# Mutations at a helical binder interface on a two-component response regulator

The target is a two-component response regulator from Leeuwenhoekiella, and the binder is a 63-residue minibinder.

Target sequence: MNLKPIKVMLVDDQKMANFITRKLIEVTGFSTEVVDYTVPQEALLDLSNTNPDLIFLDLNMPEVNGWQFLEVLTEKQNQTQVVIVTSSTSIHDKEKAQKYAQVIDFLEKPLTKNTILSLKSKLDLAG

Starting binder, the first template: SKEEAIEKMLKIIFIYMEKFKKIQKREKNGKLSKEEAERKQDRIMEEFDRQIEEVKKEAEENN

Folding the sequences together gives this model.
Amino acid sequence: MNLKPIKVMLVDDQKMANFITRKLIEVTGFSTEVVDYTVPQEALLDLSNTNPDLIFLDLNMPEVNGWQFLEVLTEKQNQTQVVIVTSSTSIHDKEKAQKYAQVIDFLEKPLTKNTILSLKSKLDLAG
Amino acid sequence: SKEEAIEKMLKIIFIYMEKFKKIQKREKNGKLSKEEAERKQDRIMEEFDRQIEEVKKEAEENN
């Protein structure tokens, strides 16, 4: 039986959003190894050290938005699976997310227990 | 029960999400400075942690 924990990286410029998402992840038992970043450039620099299994990525961030973050992942040939978590739910954003194969889901804030737990089956199957 | 404790903690998370939204709205509307909003957010995070720990402690005592 596999006991390896899921490593989660959170990238959101709002520290309260990271705080809430981390607590939800912990309370639901989804992961006990969570790192978070309010500066997406720092998250990108730390990828090789953190080596996350899953990235929760906000779209609307200043300077480096979520789309630019995804493009840098592609340039680095980093295939870490991503779930987009955003308060912006335009149809165009959802369609755009589909062009990134490493994006396994597109979720609207606020997250719920059920949406967090549903990711486990998607991650296992993709990995 | 463990399930009851998890449900209580999820309710606390939801309540504190609403408090966070109110602070952001007041900052966006100019009723709070950036520094005031940050101090309120820090206080809210501390309150949250205390309430979560209380629920965990209560659940352990009832087992």
């Amino acid at each position: 039986m596999n006991l390896k924990p899921i490593k989660v990286m959170l990238v959101d410029d709002q520290k309260m959003a990271n705080f809430i998402t981390r607590k939800l992840i912990e309370v639901t038992g989804f992961s006990t190894e969570v790192v978070d970043y309010t500066v997406p450039q720092e998250a990108l620099l730390d990828l090789s050290n953190t080596n996350p299994d899953l990235i929760f990525l906000d779209l609307n961030m200043p300077e480096v938005n979520g789309w630019q973050f995804l493009e840098v992942l592609t340039e680095k040939q980093n295939q870490t699976q991503v779930v987009i978590v955003t308060s912006s739910t335009s149809i165009h954003d959802k369609e755009k997310a589909q062009k990134y194969a490493q994006v396994i889901d597109f979720l609207e804030k606020p997250l719920t227990k059920n949406t967090i737990l549903s990711l486990k089956s998607k991650l296992d199957l993709a990995g | 029960s463990k399930e009851e404790a998890i449900e209580k903690m999820l309710k606390i998370i939801f309540i504190y999400m609403e408090k966070f939204k109110k602070i952001q709205k007041r900052e966006k509307n100019g009723k709070l400075s950036k520094e005031e909003a940050e101090r309120k957010q820090d206080r809210i995070m501390e309150e949250f942690d205390r309430q979560i720990e209380e629920v965990k402690k209560e659940a352990e005592e009832n087992n």

Every structure and every effect on binding described here was computed, not measured in an experiment.

## 1. L10W and E38D

Following L10W and E38D, this binder was predicted to bind the target much more weakly than the template. L10, on the binder's first helix, had been sitting against the target's V27 and K113. W10 kept both and added L24 and T28, so the contacts alone don't explain the drop. One possible reason is that tryptophan is simply too bulky here. E38, on helix 2, had no steady contact with the target, and neither did D38. The template stayed as it was.

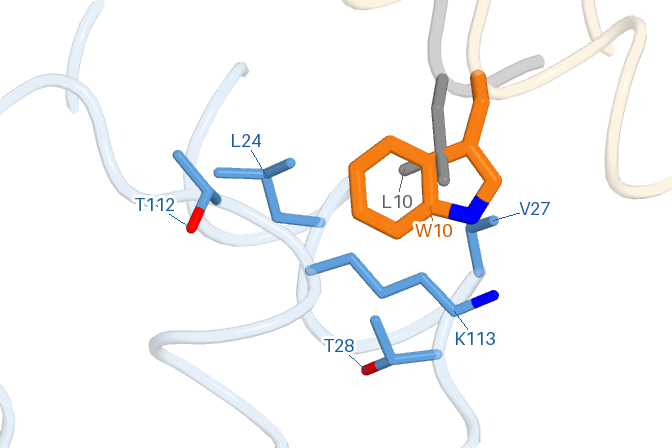
Close-up of L10W, with the old side chain in gray, the new one in orange and target residues L24, V27, T28, T112 and K113 in blue. The close-ups each come from a single predicted structure, whose polar contacts are dashed; only those that persist from model to model count as bonds in the text.

## 2. I6K and F48V

So, the I6K and F48V variant versus the template: the variant was predicted to bind tighter. Position 6, on helix 1, made only marginal contact with the target's V27 before and after. On helix 2, F48 had touched F19 and K23, while the smaller V48 kept only F19. Elsewhere, the binder's I13 picked up I20 and its I44 picked up M16. Perhaps the slimmer valine let the helices settle better, but the two mutations weren't separated. Both were carried forward into the new template.

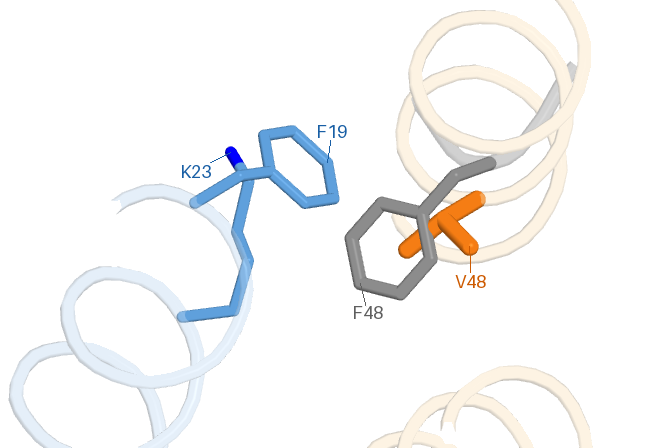
Close-up of F48V, with target residues F19 and K23.

## 3. I13E and M17R

The predicted binding outcome for I13E and M17R, with the template as the point of comparison, was a large loss. Both positions are on helix 1. I13 had been nestled among the target's I20, K23, L24 and V27, and M17 had been in contact with I20 and P110. Neither E13 nor R17 could be placed reliably in the model, so their new contacts are unknown. The likely reason is that charged side chains are poor replacements for greasy ones beside I20, L24 and V27. The template was kept.

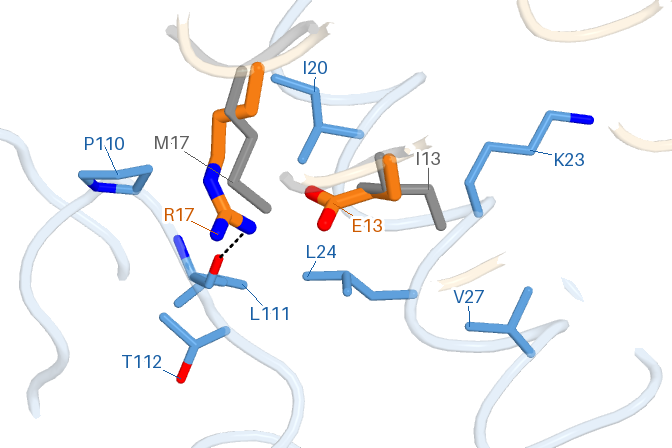
Close-up of I13E and M17R, with target residues I20, K23, L24, V27, P110, L111 and T112.

## 4. M17T and I52F

Next to the template, the M17T and I52F variant was predicted to bind the target better. T17 is smaller than methionine but still reached the target's I20 and P110. On helix 2, I52 had made only slight contact with K23, whereas F52 lay against K23, E26 and V27. The binder's K6 now met V27, V48 regained K23, and K56 formed a salt bridge with E26.

There were costs too: E7 lost its salt bridge with K113, and I13 lost I20 and V27. The larger aromatic surface at 52 may explain the gain, though M17T could have contributed. Both mutations joined the template.

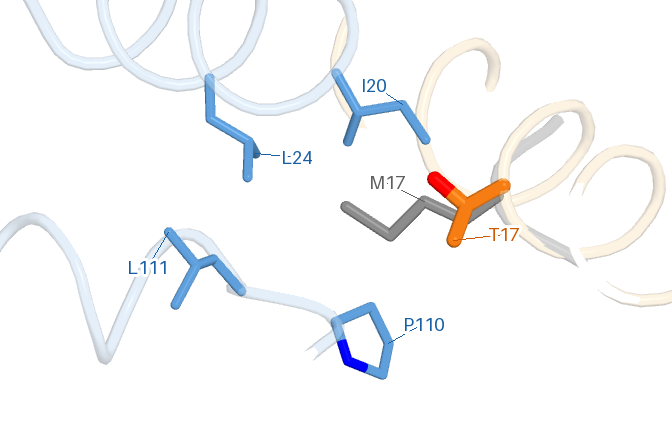
Close-up of M17T, with target residues I20, L24, P110 and L111.

## 5. Q41E and V48T

According to the prediction, Q41E and V48T made the binder worse at holding the target. Both positions are on helix 2. E41 still touched the target's M16, as Q41 had, but it brought a negative charge to that greasy neighbor, which may be the problem. T48 kept F19 and lost K23. The contacts can't say which mutation did more harm. The template was unchanged.

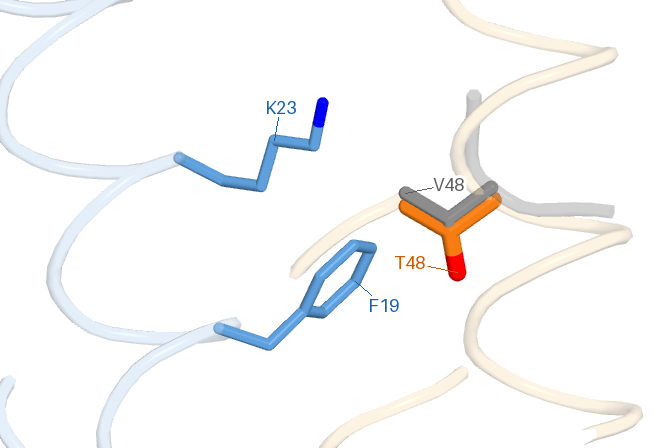
Close-up of V48T, with target residues F19 and K23.

## 6. F20G and D49L

The F20G and D49L variant of the binder kept its predicted affinity, coming out about level with the template. That is surprising from the contacts. F20, on helix 1, had been against the target's M16 and I20, and G20 had no steady contact at all. D49, on helix 2, had touched F19 and formed a salt bridge with K23; L49 kept only F19.

Three other contacts also went: V48 with K23, F52 with E26, and the K56–E26 salt bridge. Leucine's greasy surface against F19 might have compensated, but the contacts don't settle it. With no clear gain, the template stayed.

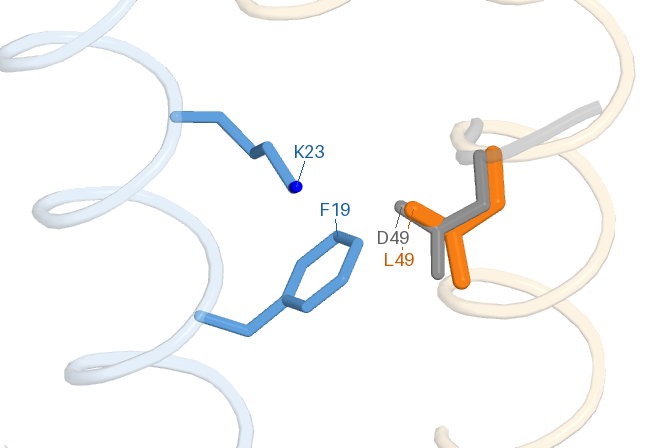
Close-up of D49L, with target residues F19 and K23.

## 7. F20M and V48D

Following F20M and V48D, this binder was predicted to bind the target far more weakly than the template. M20 held on to the target's M16 but lost I20. D48 stayed beside F19 and lost K23, so its negative charge found no steady partner in that lysine. A charge set against the aromatic F19 is a plausible reason for the drop, though the pair was never split. Neither mutation was kept.

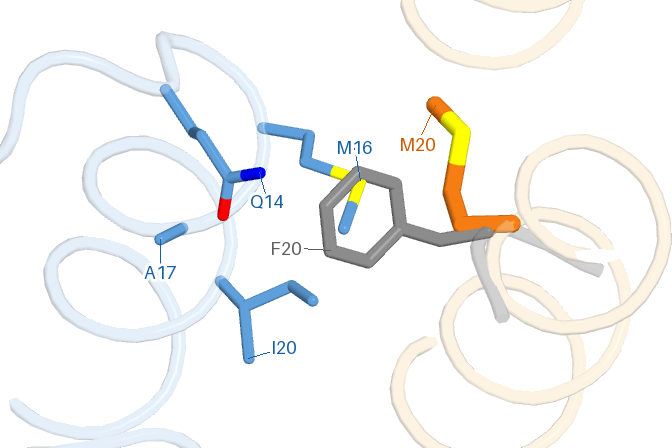
Close-up of F20M, with target residues Q14, M16, A17 and I20.

## 8. K6F and Y16H

So, the K6F and Y16H variant versus the template: the variant was predicted to bind weaker. F6 kept the contact with the target's V27 and added K113. Position 16, also on helix 1, made only fleeting contact with M16, whether tyrosine or histidine. Nothing in these contacts accounts for the loss; more contact at position 6 simply didn't come with better predicted binding. The template remained in place.

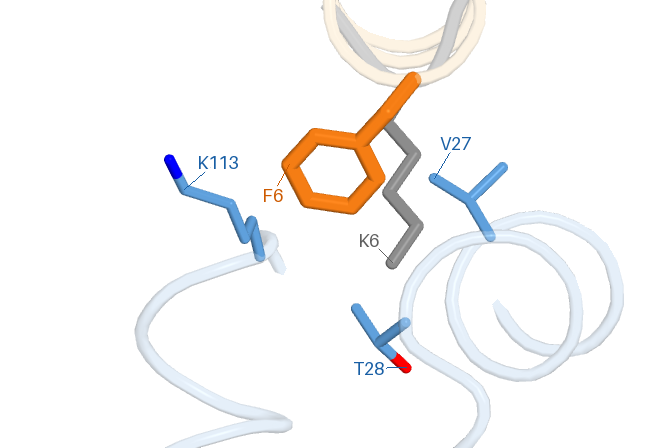
Close-up of K6F, with target residues V27, T28 and K113.

## 9. Y16S and V48S

The predicted binding outcome for Y16S and V48S, with the template as the point of comparison, was a wash. S16 swapped a faint contact with the target's M16 for an equally faint one with I20. S48 kept F19 but not K23.

Around them, the binder's I13 gained I20 and F20 gained F19, while I44 and M45 both lost M16 and F52 lost E26. These gains and losses may roughly cancel. The template carried on unaltered.

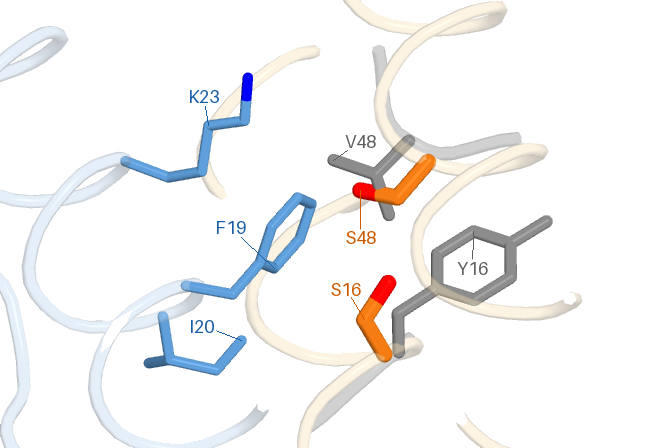
Close-up of V48S and Y16S, with target residues F19, I20 and K23.

## 10. Q41D and M45N

Next to the template, the Q41D and M45N variant was predicted to bind the target much worse. D41 still touched the target's M16. M45, on helix 2, had spanned K15, M16 and F19; N45 lost K15, and the binder's I44 lost M16. Asparagine is shorter and more polar than methionine, so it is probably a poorer match for M16 and F19. The new charge at 41 may also have hurt. Neither mutation entered the template.

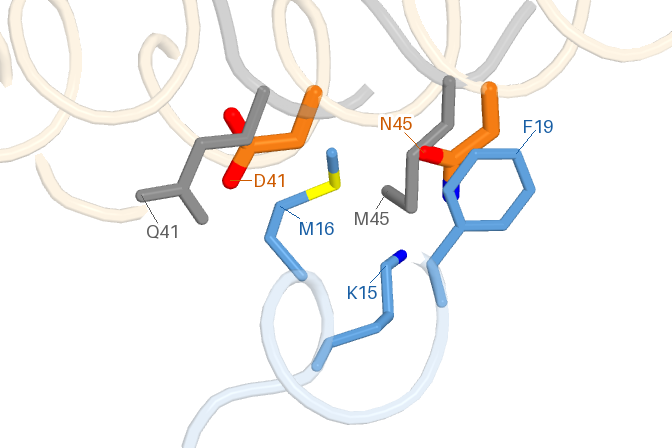
Close-up of M45N and Q41D, with target residues K15, M16 and F19.

## 11. T17W and M45L

According to the prediction, T17W and M45L made the binder worse at holding the target. W17 kept the target's I20 and P110 and added A17 and K109. L45 kept M16 and F19 but lost K15, which methionine had reached. The longer contact list at 17 didn't translate into better predicted binding. The shorter side chain at 45 is one possible cause, and tryptophan's bulk is another. The template was retained.

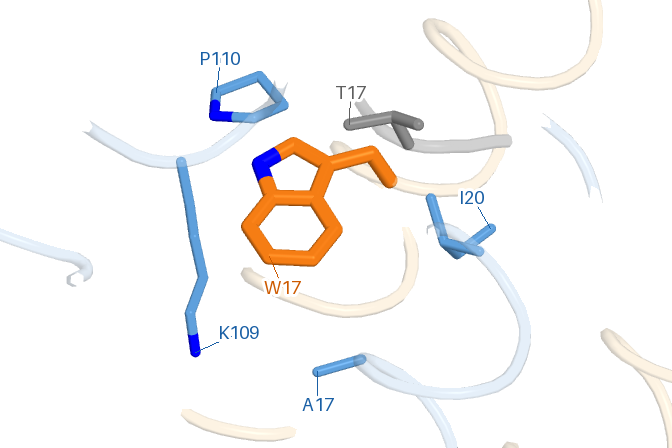
Close-up of T17W, with target residues A17, I20, K109 and P110.

## 12. L10F and Y16S

The L10F and Y16S variant of the binder gained affinity, by prediction. L10 had touched the target's V27 and K113; F10 reached L24, V27, T28 and K113. S16 lost the last faint contact with M16. Elsewhere, the binder's Q24 gained M16, while I44 lost M16 and V48 lost K23.

The broader aromatic contact at 10 is the likeliest source of the gain, although Y16S came with it. W10 had listed the same four target residues and done badly, so size seems to matter as well as reach. Both mutations went into the new template.

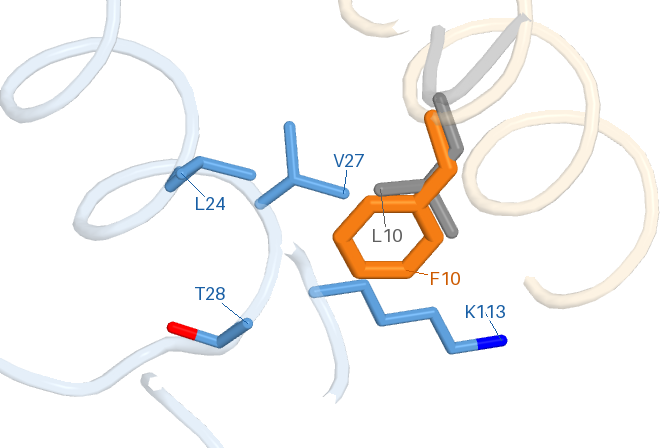
Close-up of L10F, with target residues L24, V27, T28 and K113.

## 13. F10D and F52D

Following F10D and F52D, this binder was predicted to bind the target far more weakly than the template. D10 formed a salt bridge with the target's K113 but lost L24, V27 and T28. D52 formed one with K23, lost V27, and ended up near the like-charged E26. The K56–E26 salt bridge disappeared too. The two new salt bridges apparently didn't repay the lost aromatic contact. The template was left alone.

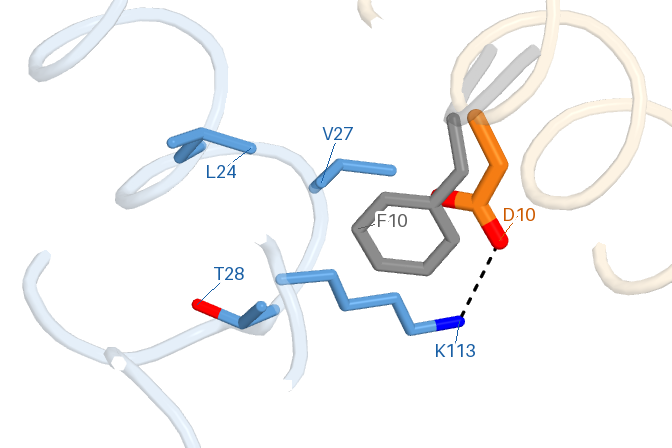
Close-up of F10D, with target residues L24, V27, T28 and K113.

## 14. F10I and F52V

So, the F10I and F52V variant versus the template: the variant was predicted to bind weaker. I10 kept the target's V27 and K113 but lost L24 and T28. V52 had no steady contact, where F52 had met K23, E26 and V27. The binder's K6 also lost V27, and K56 lost E26. Both replacements are greasy, so polarity isn't the issue; they are probably too small to cover the same surface. The template kept both phenylalanines.

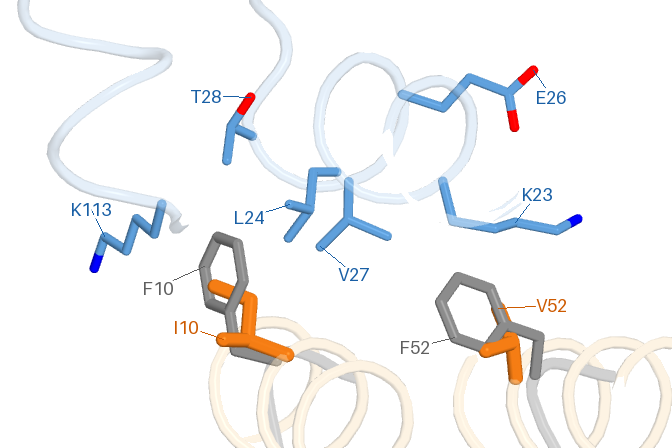
Close-up of F10I and F52V, with target residues K23, L24, E26, V27, T28 and K113.

## 15. M9L and Q41V

The predicted binding outcome for M9L and Q41V, with the template as the point of comparison, was neither a gain nor a loss. On helix 1, L9 met the target's V27 just as M9 had. V41 kept M16. The binder's I13 gained I20, while T17 lost I20 and M45 lost M16. Like-for-like greasy contact at 9 and an uncharged side chain at 41 fit a neutral result. The template was not replaced.

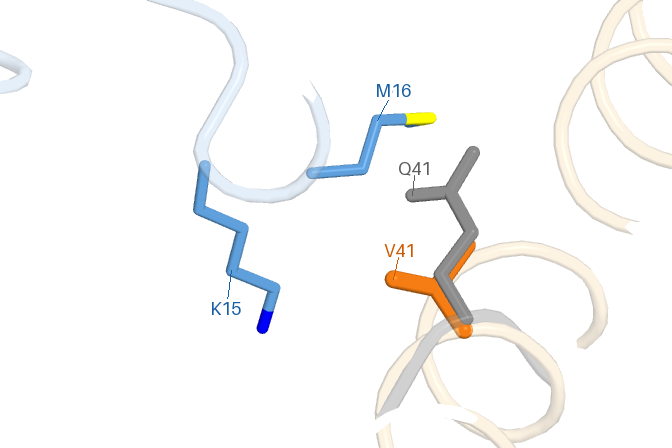
Close-up of Q41V, with target residues K15 and M16.

## 16. E38D and Q41V

Next to the template, the E38D and Q41V variant was predicted to bind the target about equally well. D38 formed a salt bridge with the target's K15, where E38 had no steady contact. V41 touched K15 as well as M16. I13 gained I20 and Q24 gained a hydrogen bond to Q14, but T17 lost I20 and M45 lost both K15 and M16. The new contacts may only have offset the lost ones. The template stood.

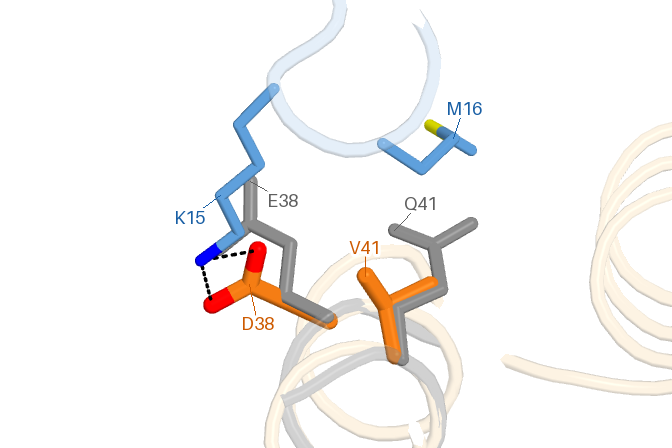
Close-up of Q41V and E38D, with target residues K15 and M16.

## 17. M9I and Q41K

According to the prediction, M9I and Q41K made the binder worse at holding the target. I9 still met the target's V27, and K41 still met M16. I13 gained I20, but T17 lost it, and F52 lost E26 and V27. The weakened contact at 52 may matter, as may the positive charge now beside M16; the pair doesn't separate them. The template was unaffected.

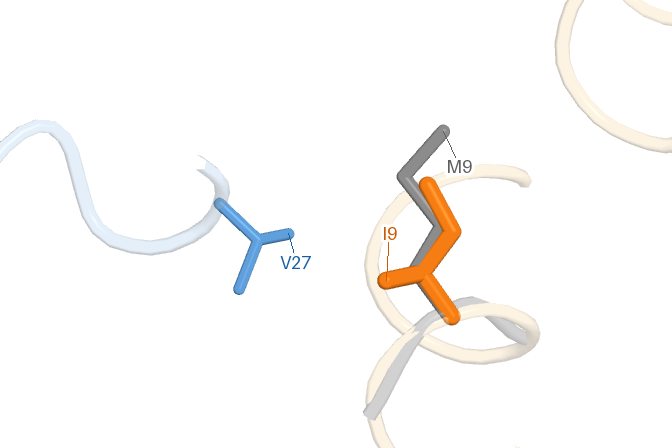
Close-up of M9I, with target residue V27.

## 18. R26K and D42N

The R26K and D42N variant of the binder kept its predicted affinity, about matching the template. Position 26, on helix 1, had no steady contact with either side chain. On helix 2, D42 had formed a salt bridge with the target's K15; uncharged N42 made only glancing contact. Q24 gained a hydrogen bond to Q14, which may have made up for it. The template didn't change.

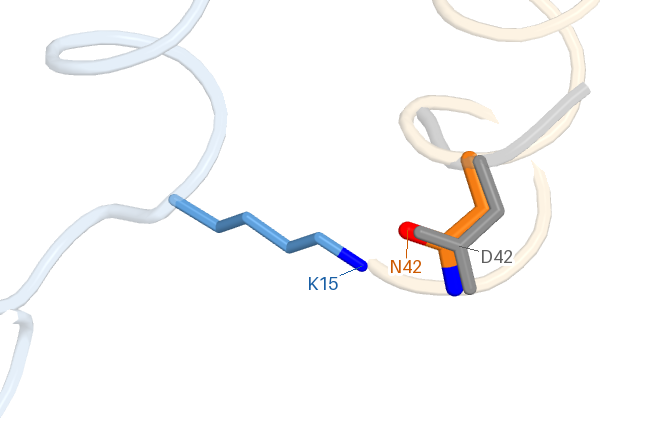
Close-up of D42N, with target residue K15.

## The best design

The best design was the template set by L10F and Y16S, which also carried I6K, F48V, M17T and I52F. It was predicted to bind far better than the starting binder.

Final binder sequence: SKEEAKEKMFKIIFISTEKFKKIQKREKNGKLSKEEAERKQDRIMEEVDRQFEEVKKEAEENN

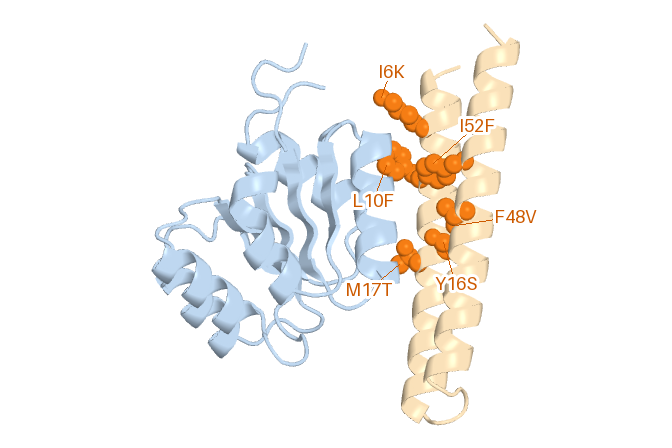
The whole final complex, with the target in pale blue, the binder in pale orange and the side chains that differ from the start as orange spheres.

## What this target wants from a binder

The predictions favor a mostly greasy interface across both binder helices, supported by a few salt bridges. Phenylalanine looks best at 10 and 52, against the target's L24, V27 and T28 and its K23, E26 and V27. Smaller greasy residues or aspartate at both positions together did worse, and tryptophan at 10 came with a large predicted loss.

At 45, methionine is the safest choice, facing K15, M16 and F19; both replacements accompanied losses. Position 9 wants a greasy side chain against V27, with methionine or leucine the better-supported options. Keep I13 greasy, and prefer a compact T17 beside I20 and P110.

Position 48 suits a small side chain near F19. Valine served well and serine was tolerated, but aspartate came with a large predicted loss. At 41, next to M16, stay uncharged: glutamine and valine held up, while every variant with a charge there did worse, always alongside a second mutation.

Salt bridges from D42 to K15, D49 to K23 and K56 to E26 look helpful but not essential, since variants lacking them sometimes held level. Above all, avoid trading greasy contact for charge in the middle of the interface, and don't assume that more contacts will mean better predicted binding. Because mutations came in pairs, treat each single-position lesson as a lead to test.